Nanobody mutations against an IrrE N-terminal-like domain-containing protein

This site poses a problem of mixed chemistry. On the target, an IrrE N-terminal-like domain-containing protein, a largely helical surface sets greasy side chains among charged and amide groups, so a binder must cover the former without leaving the latter buried and unpaired. All structures and binding effects described here come from computation, and none has been measured.

Target sequence: MNDLLEYLMNYALEAGIGVIYDATLPSNAPSVSYAKSRIIIFNGNWARRFESPFILAHEIGHIVLQHRCSSLAAPTIKIKMEHEADVFATKIIWNYSTLIGVEYDNVCSFMQAFEIPNRMFETVRKLMRAC

Starting nanobody (VHH) sequence: DVQLVESGGGLVNPGGSLRLSCAASGRTVSSYNMGWFRQAPGKEREFVVAILRGGFTIDAVSLEGRFTISRDNAKNTVYLQINSLRPEDTAVYYCASAPASRGGYVVDPNGYDYWGQGTLVTVSS

Computed backbone of the complex, before any changes:
Amino acid sequence: MNDLLEYLMNYALEAGIGVIYDATLPSNAPSVSYAKSRIIIFNGNWARRFESPFILAHEIGHIVLQHRCSSLAAPTIKIKMEHEADVFATKIIWNYSTLIGVEYDNVCSFMQAFEIPNRMFETVRKLMRAC
Amino acid sequence: DVQLVESGGGLVNPGGSLRLSCAASGRTVSSYNMGWFRQAPGKEREFVVAILRGGFTIDAVSLEGRFTISRDNAKNTVYLQINSLRPEDTAVYYCASAPASRGGYVVDPNGYDYWGQGTLVTVSS
């Protein structure tokens, strides 16, 4: 898990994304991305630490995909952007697993190994079938 | 120098499939970021899908997974598989290339420094 988080931090650095790792935040304060400035405020004190790699990947996704949403945007646009960021996070972590040479023949084993949220089951299933 | 040549465009029926090719020279497709964009008449160039140096792919979620990028390193060629074609997919499709350091800008046309001439895909209505 630490190796995945380090990989994602390095990815952000190479992509011109600033990650401010703040362990002084409340344990329930969400991490936030600012797509225009390309900055992530990452909560280093997140209560459910096992979620941290997916959360960071999700925030990177907002910036790479240029998710810039005005306060006037319809709620459905915001929901779509969250889903897009979730898909991005799932795919970058899948790519990481292939880079380190680990093969998974089972959707659940991959999701369990990398703490992928259950809501991403169909996305992972499609990724494994495309292989 | 660097040259990207698209092929495989044509007229297709709705619901059909098509595979576009982008033959590269001057850059090794496995070492660069490769992207597909499209431009419908009167519209801005739109991101479709990209593959980064490490094999990581990024696709426009609005296209509902109907567009898949792949590469053949032996042929130095990148492919765009288009499934379930719709009339709104009618556009000129462009292949583009960028240095690997531009991975954070892969959805932005300005993140790419070389472009092909384009290949026209027409989906009958």
């Amino acid at each position: 898990m630490n190796d995945l988080l380090e990989y994602l931090m390095n990815y952000a650095l190479e992509a011109g994304i600033g990650v401010i790792y703040d362990a002084t935040l409340p344990s329930n304060a969400p991490s936030v991305s600012y797509a225009k400035s390309r900055i992530i405020i990452f909560n280093g004190n997140w209560a459910r630490r096992f979620e941290s790699p997916f959360i960071l990947a999700h925030e990177i996704g907002h910036i790479v995909l240029q998710h810039r949403c005005s306060s006037l945007a319809a709620p459905t646009i915001k929901i779509k952007m969250e889903h897009e960021a979730d898909v991005f996070a799932t795919k970058i972590i899948w790519n990481y697993s292939t880079l380190i040479g680990v093969e998974y023949d089972n959707v659940c084993s991959f999701m369990q190994a990398f703490e992928i949220p259950n809501r991403m089951f169909e996305t992972v299933r499609k990724l494994m079938r495309a292989c | 120098d660097v040259q990207l040549v698209e092929s495989g465009g044509g007229l297709v029926n709705p619901g059909g499939s098509l595979r576009l090719s982008c033959a590269a020279s001057g850059r090794t497709v496995s070492s660069y970021n490769m992207g597909w964009f499209r431009q419908a008449p009167g519209k801005e160039r739109e991101f479709v899908v990209a593959i980064l140096r490490g094999g990581f792919t990024i696709d426009a979620v609005s296209l509902e997974g109907r567009f898949t990028i792949s590469r053949d390193n032996a042929k130095n060629t990148v492919y765009l598989q288009i499934n379930s074609l719709r009339p709104e997919d009618t556009a000129v499709y462009y292949c583009a290339s960028a240095p690997a350091s531009r991975g954070g800008y892969v959805v932005d046309p300005n993140g790419y420094d070389y472009w092909g001439q384009g290949t026209l895909v027409t989906v009958s209505s």

Residues are numbered sequentially along each chain, not by an antibody scheme. In the starting model, the binder's CDR2 loop lies against the target helix bearing Phe88, Lys91, Ile92 and Asn95, while its CDR3 loop reaches target Arg38, Leu65 and Gln66. Every mutation is in the binder, and each trial is compared with the parent, the best design up to that point.

Trial 1. What does p.Tyr105Phe + p.Asp108Pro, both in CDR3, do to the starting design? Prediction: Computed binding goes down, and the parent stays. Binder Tyr105 lies against Arg38, on a target strand, and hydrogen-bonds to it, while binder Asp108 only grazes target Gln66. Phenylalanine keeps the ring but lacks the hydroxyl, and proline removes a charge and constrains the backbone. Either could be responsible, and the variant cannot be placed reliably on the target.

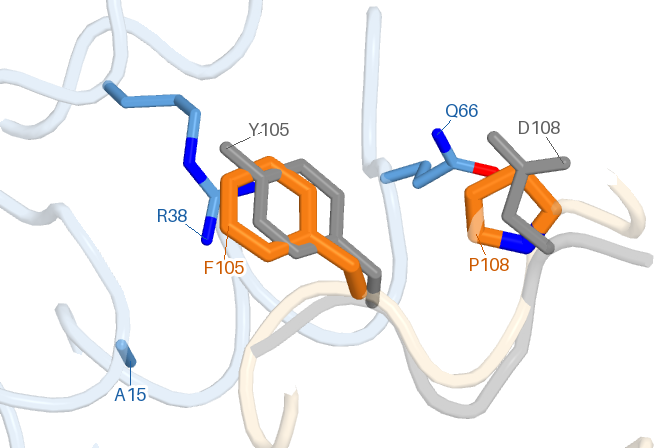
The p.Tyr105Phe + p.Asp108Pro mutations near target Ala15, Arg38 and Gln66, with old side chains in gray, new ones in orange and target residues in blue. The close-ups each come from a single predicted structure, whose polar contacts are dashed; the text counts only contacts that most of the models share.

Trial 2. How does the CDR2 pair p.Gly55Ala + p.Thr57Val fare? Prediction: It ranks higher and becomes the parent. Binder position 55 skims target Asn95 both before and after. Thr57 hydrogen-bonds to target Lys91, including through the backbone, whereas the similarly shaped but nonpolar valine hardly reaches it. Elsewhere, binder framework residue Val61 gains packing against target Val87. The loop may settle a little differently, but these contacts do not readily explain the gain or show which mutation supplies it.

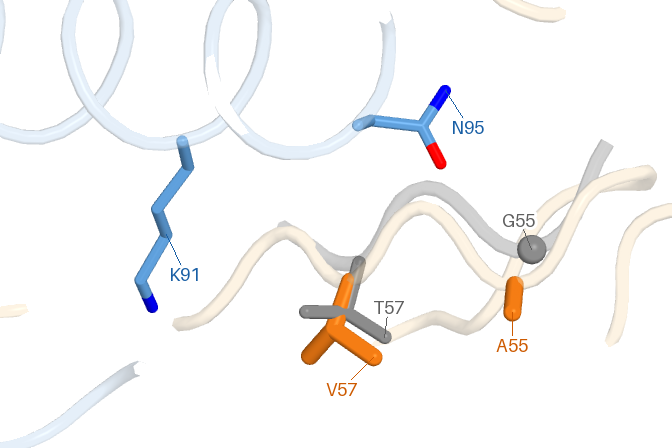
The p.Gly55Ala + p.Thr57Val mutations beside target Lys91 and Asn95.

Trial 3. What follows from p.Phe56Asn + p.Ile58Ala in CDR2? Prediction: A large loss, so the parent is kept. In the parent, binder Phe56 nestles among target Tyr11, Phe88, Lys91, Ile92 and Asn95, and binder Ile58 also rests on Phe88. A small polar amide and a methyl group offer far less nonpolar surface. The variant has no dependable binding mode, plausibly because this patch goes uncovered, though the two effects cannot be separated.

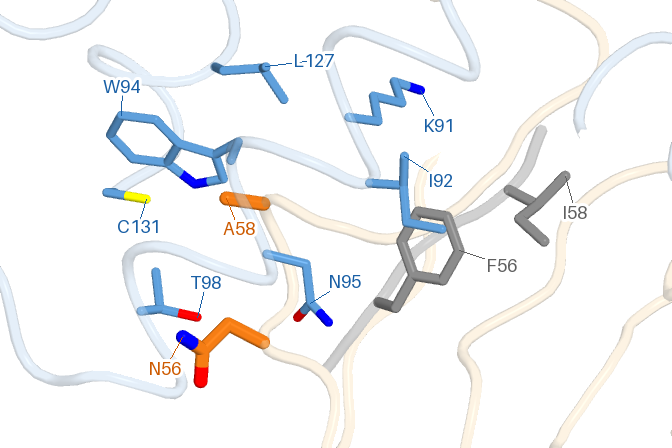
The p.Phe56Asn + p.Ile58Ala variant overlaid on the parent's pose, with target residues including Lys91, Ile92, Trp94 and Asn95.

Trial 4. What is the effect of p.Val106Phe in CDR3? Prediction: Predicted affinity falls sharply, and the parent is unchanged. Binder Val106 makes only glancing contact with target Val64. A larger hydrophobic side chain could in principle reach further across this nonpolar surface, yet the variant finds no convincing position on the target. There are therefore no new contacts to explain the loss.

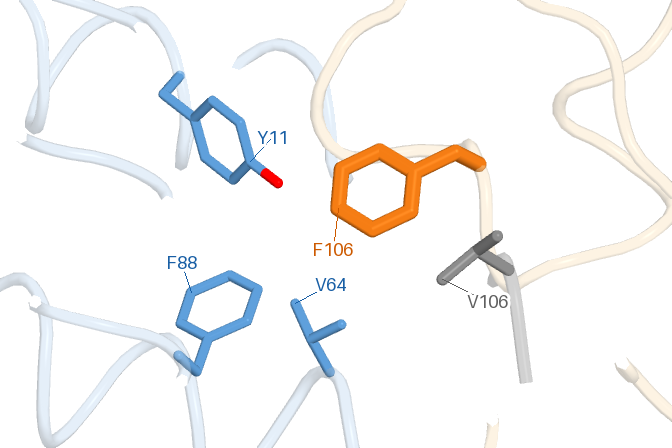
The p.Val106Phe mutation with target Tyr11, Val64 and Phe88.

Trial 5. What happens with p.Tyr32Ser + p.Ile58Phe, in CDR1 and CDR2 respectively? Prediction: Computed binding goes up, and both mutations are carried forward. Binder position 32 has no consistent contact with the target as either residue. At position 58, isoleucine packs against target Phe88, while phenylalanine extends to Leu65 and Lys91 as well. A broad ring suits these nonpolar surfaces, which include the hydrocarbon stem of lysine. That is a plausible source of the gain, but an indirect contribution from Ser32 cannot be excluded.

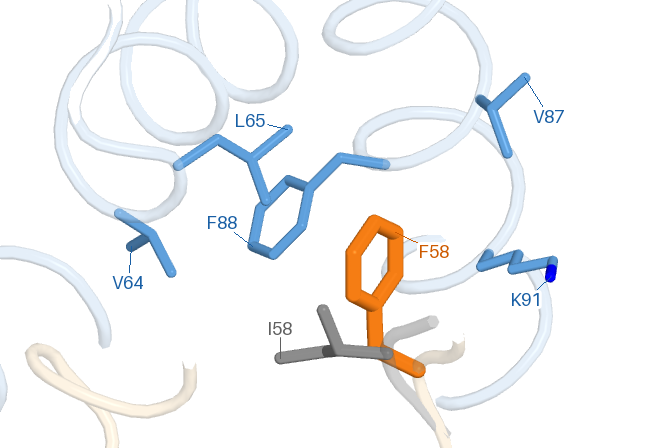
The p.Ile58Phe mutation among target Val64, Leu65, Val87, Phe88 and Lys91.

Trial 6. What does p.Val106Phe do in this parent? Prediction: A large gain, making this variant the new parent. Where binder Val106 just brushes target Val64, Phe106 packs against Val64, Leu65 and Phe88. The same mutation gave a large predicted loss in trial 4, and the two parents differ only at positions 32 and 58. Because binder Phe58 also touches Leu65 and Phe88, one inference is that the two rings complete a shared hydrophobic cluster. A mutation's computed effect can thus reverse with its background.

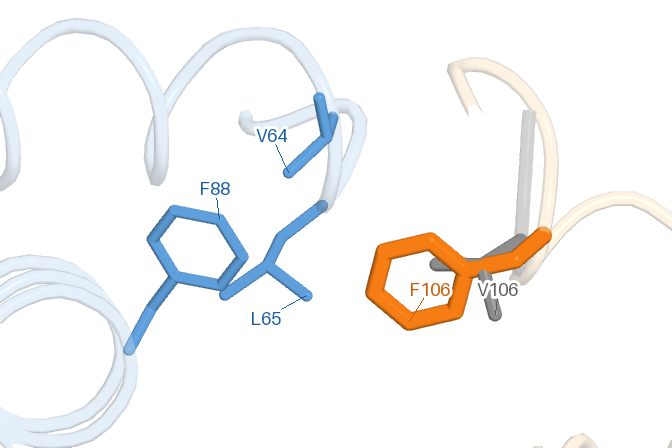
The p.Val106Phe mutation with target Val64, Leu65 and Phe88.

Trial 7. Where does p.Arg53Leu + p.Phe58Ile, in CDR2, leave the design? Prediction: It ranks far lower and is set aside. In the parent, binder Arg53 forms a salt bridge with target Glu14, and binder Phe58 spans target Leu65, Val87, Phe88 and Lys91. Leucine cannot pair with a charge, and isoleucine covered less of the patch in earlier designs. No trustworthy pose emerges, and either change or both may be the cause.

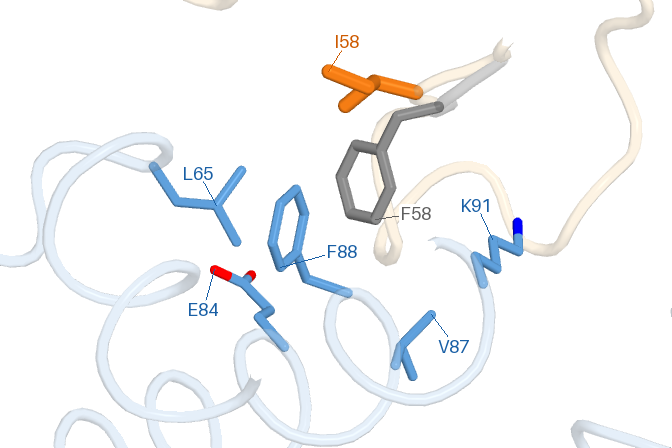
The p.Phe58Ile mutation, with the variant overlaid on the parent's pose, near target Leu65, Glu84, Val87, Phe88 and Lys91.

Trial 8. How does the complex respond to p.Val107Tyr + p.Asp108Ser in CDR3? Prediction: The pair is predicted to destabilize it strongly and is not kept. Binder Val107 sits against target Leu65 and Gln66, and in this parent binder Asp108 both packs against Gln66 and hydrogen-bonds to it. Tyrosine may be too bulky here, and the shorter, uncharged serine may miss the glutamine amide. The variant's placement is too uncertain to check either idea.

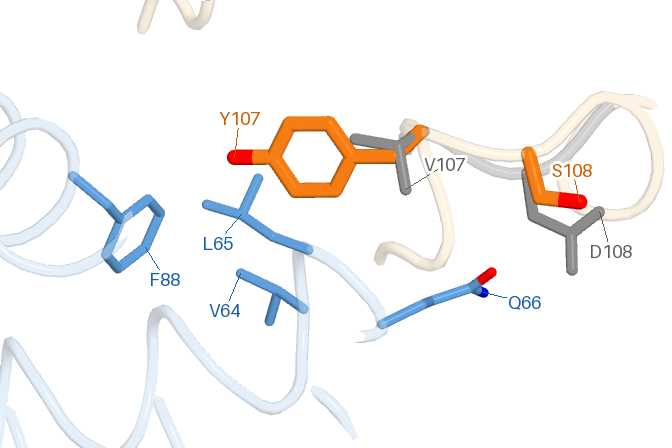
The p.Val107Tyr + p.Asp108Ser variant superimposed on the parent's pose, with target Val64, Leu65, Gln66 and Phe88.

Trial 9. What comes of p.Phe56Tyr + p.Gly104Gln, one in CDR2 and one in CDR3? Prediction: Computed binding goes down steeply, so the parent stands. Binder Phe56 lies against target Phe88, Lys91, Ile92 and Asn95, while the backbone of binder Gly104 hydrogen-bonds to target Arg38. Tyrosine could bury a hydroxyl without a partner, and glutamine could crowd a backbone that needs to approach closely. Both remain conjectures, as the variant lacks a well-defined pose.

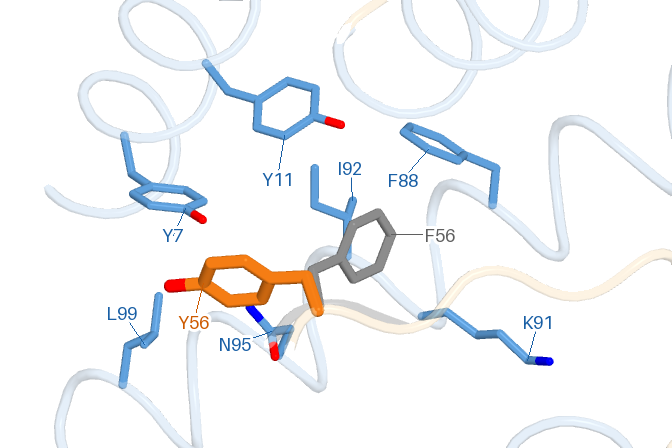
The p.Phe56Tyr mutation, with the variant laid onto the parent's pose, among target residues including Tyr11, Phe88, Lys91, Ile92 and Asn95.

Trial 10. What does p.Ser101Trp in CDR3 change? Prediction: Predicted affinity is about the same, and the parent is retained. Serine and tryptophan alike make only marginal contact with target Glu14. This binder position probably lies at the rim of the interface, where a large ring has room but little to pack against.

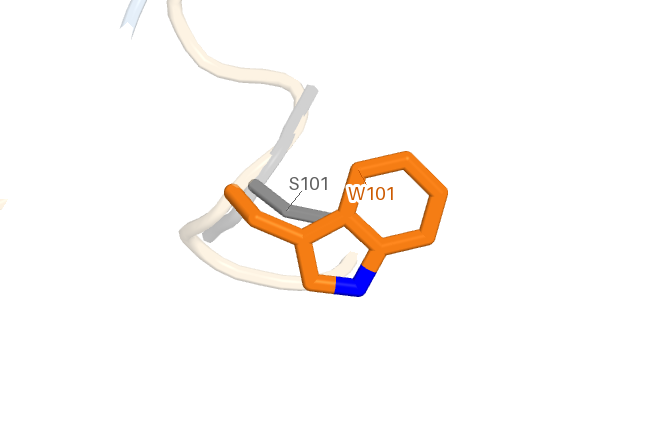
The p.Ser101Trp mutation, with no target residue near enough to be drawn.

Trial 11. How does p.Gly54Asn in CDR2 compare with the parent? Prediction: It ranks much lower and is dropped. The backbone of binder Gly54 hydrogen-bonds to target Asn95, whereas asparagine loses that bond and merely grazes target Tyr7, Asn95 and Leu99. The salt bridge from binder Arg53 to target Glu14 also disappears, as does the packing of binder Phe106 on target Leu65. This spread suggests that the added side chain displaces the loop and shifts the wider interface.

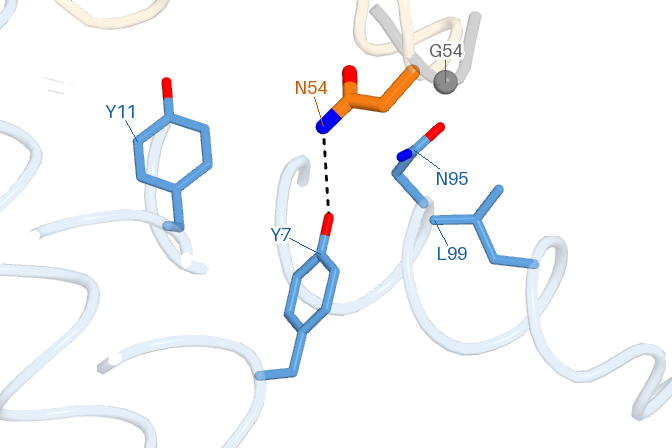
The p.Gly54Asn mutation near target Tyr7, Tyr11, Asn95 and Leu99.

Trial 12. What results from p.Phe58Glu + p.Gly104Met, in CDR2 and CDR3? Prediction: Predicted affinity falls a long way, leaving the parent in place. Glutamate puts a charge where binder Phe58 covers target Leu65, Val87 and Phe88, a burial that nearby target Lys91 might not offset. Methionine adds bulk where the binder's Gly104 backbone meets target Arg38. With no credible pose for the variant, the loss cannot be assigned to either.

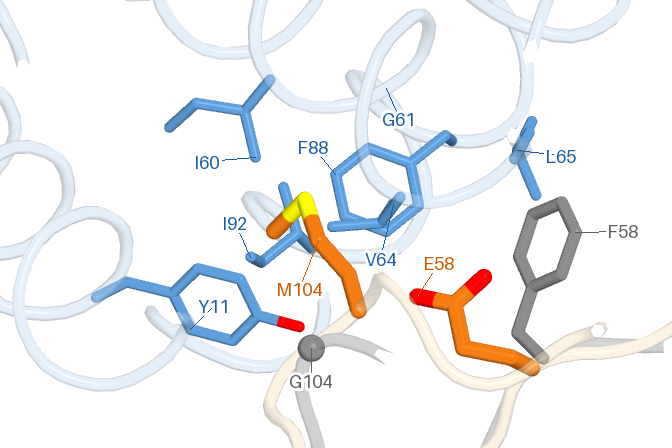
The p.Phe58Glu + p.Gly104Met variant overlaid on the parent's pose, with target residues including Tyr11, Val64, Leu65, Phe88 and Ile92.

Trial 13. What is the effect of p.Gly104Ala + p.Val107Phe in CDR3? Prediction: Computed binding goes down markedly, and neither mutation is adopted. Even alanine restricts the backbone angles open to glycine, which might disturb the bond from binder position 104 to target Arg38. Phenylalanine, like tyrosine in trial 8, may overfill the space that binder Val107 occupies beside target Leu65 and Gln66. The variant cannot be positioned with confidence, and neither site has been tested alone.

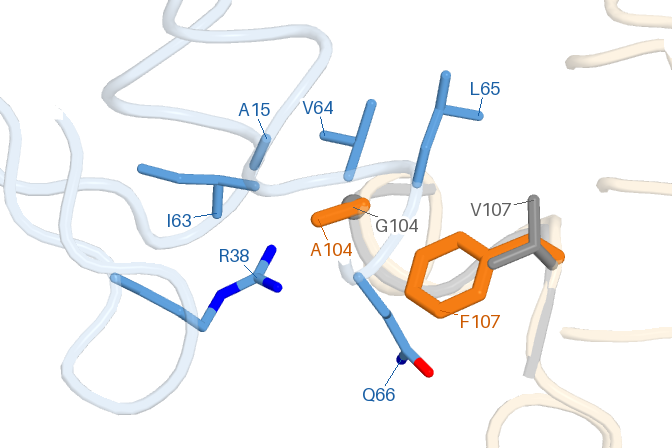
The p.Gly104Ala + p.Val107Phe variant superimposed on the parent's pose, with target residues including Arg38, Val64, Leu65 and Gln66.

Trial 14. How does the CDR3 pair p.Ser101Asp + p.Tyr105Ile fare? Prediction: A large loss, and the parent remains. Aspartate places a negative charge near target Glu14, which binder Ser101 lightly touches. Isoleucine has neither the flat ring nor the hydroxyl that suit binder Tyr105 to target Arg38. Position 101 tolerated tryptophan, which casts suspicion on position 105, but charge repulsion is also possible, and the variant's pose is unresolved.

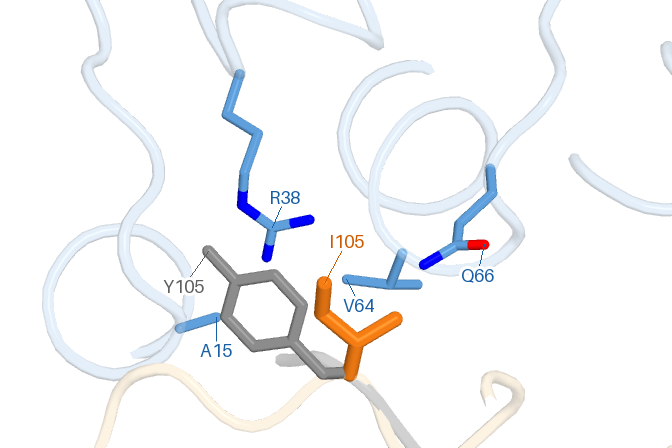
The p.Tyr105Ile mutation, with the variant laid onto the parent's pose, near target Ala15, Arg38, Val64 and Gln66.

Trial 15. What does p.Phe106Gly in CDR3 do? Prediction: It is predicted to destabilize the complex greatly, so the parent is kept. Glycine removes the ring that covers target Val64, Leu65 and Phe88 and may also loosen the loop. The variant has no reliable pose. Together with trial 6, this single mutation supports the value of Phe106 in this background.

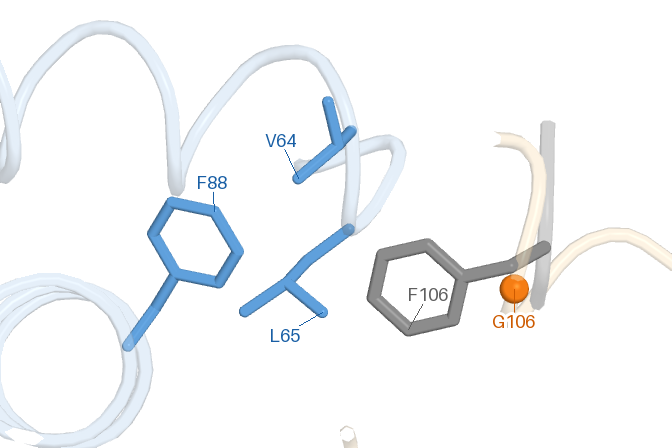
The p.Phe106Gly mutation overlaid on the parent's pose, with target Val64, Leu65 and Phe88.

The best design is the one from trial 6, carrying p.Tyr32Ser + p.Gly55Ala + p.Thr57Val + p.Ile58Phe + p.Val106Phe. Its predicted affinity is far above that of the starting design, and its interface is modelled with confidence.

Final sequence: DVQLVESGGGLVNPGGSLRLSCAASGRTVSSSNMGWFRQAPGKEREFVVAILRGAFVFDAVSLEGRFTISRDNAKNTVYLQINSLRPEDTAVYYCASAPASRGGYFVDPNGYDYWGQGTLVTVSS

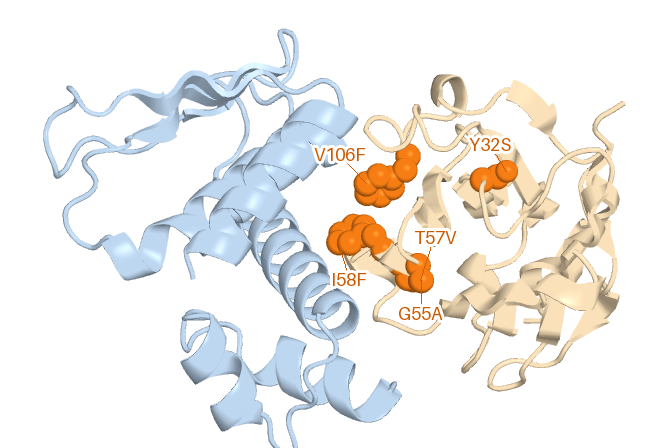
The whole final complex, with the target in pale blue, the binder in pale orange and side chains that differ from the start as orange spheres.

For this target, the predictions favor aromatic cover of the nonpolar patch around target Phe88. Binder Phe56 takes the side toward Ile92, Phe58 spans Leu65, Val87 and Lys91, and Phe106 reaches Val64 and Leu65. The evidence is most direct for Phe106, whose predicted benefit appears only once Ser32 and Phe58 are present. Compact valines at binder positions 61 and 107 pack at the edges.

Around this core, the models favor keeping binder Arg53 and Asp59 for salt bridges to target Glu14 and Lys91, and binder Tyr105 and Asp108 for hydrogen bonds to target Arg38 and Gln66. They also favor glycine at binder positions 54 and 104, whose backbones bond to target Asn95 and Arg38. They disfavor asparagine at binder position 54 and loss of the ring at 106. More tentatively, since these mutations came in pairs, they disfavor polar or smaller residues at 56 and 58, any side chain at 104, replacement of Tyr105 and aromatic bulk at 107. Added bulk at 101 brings no predicted benefit.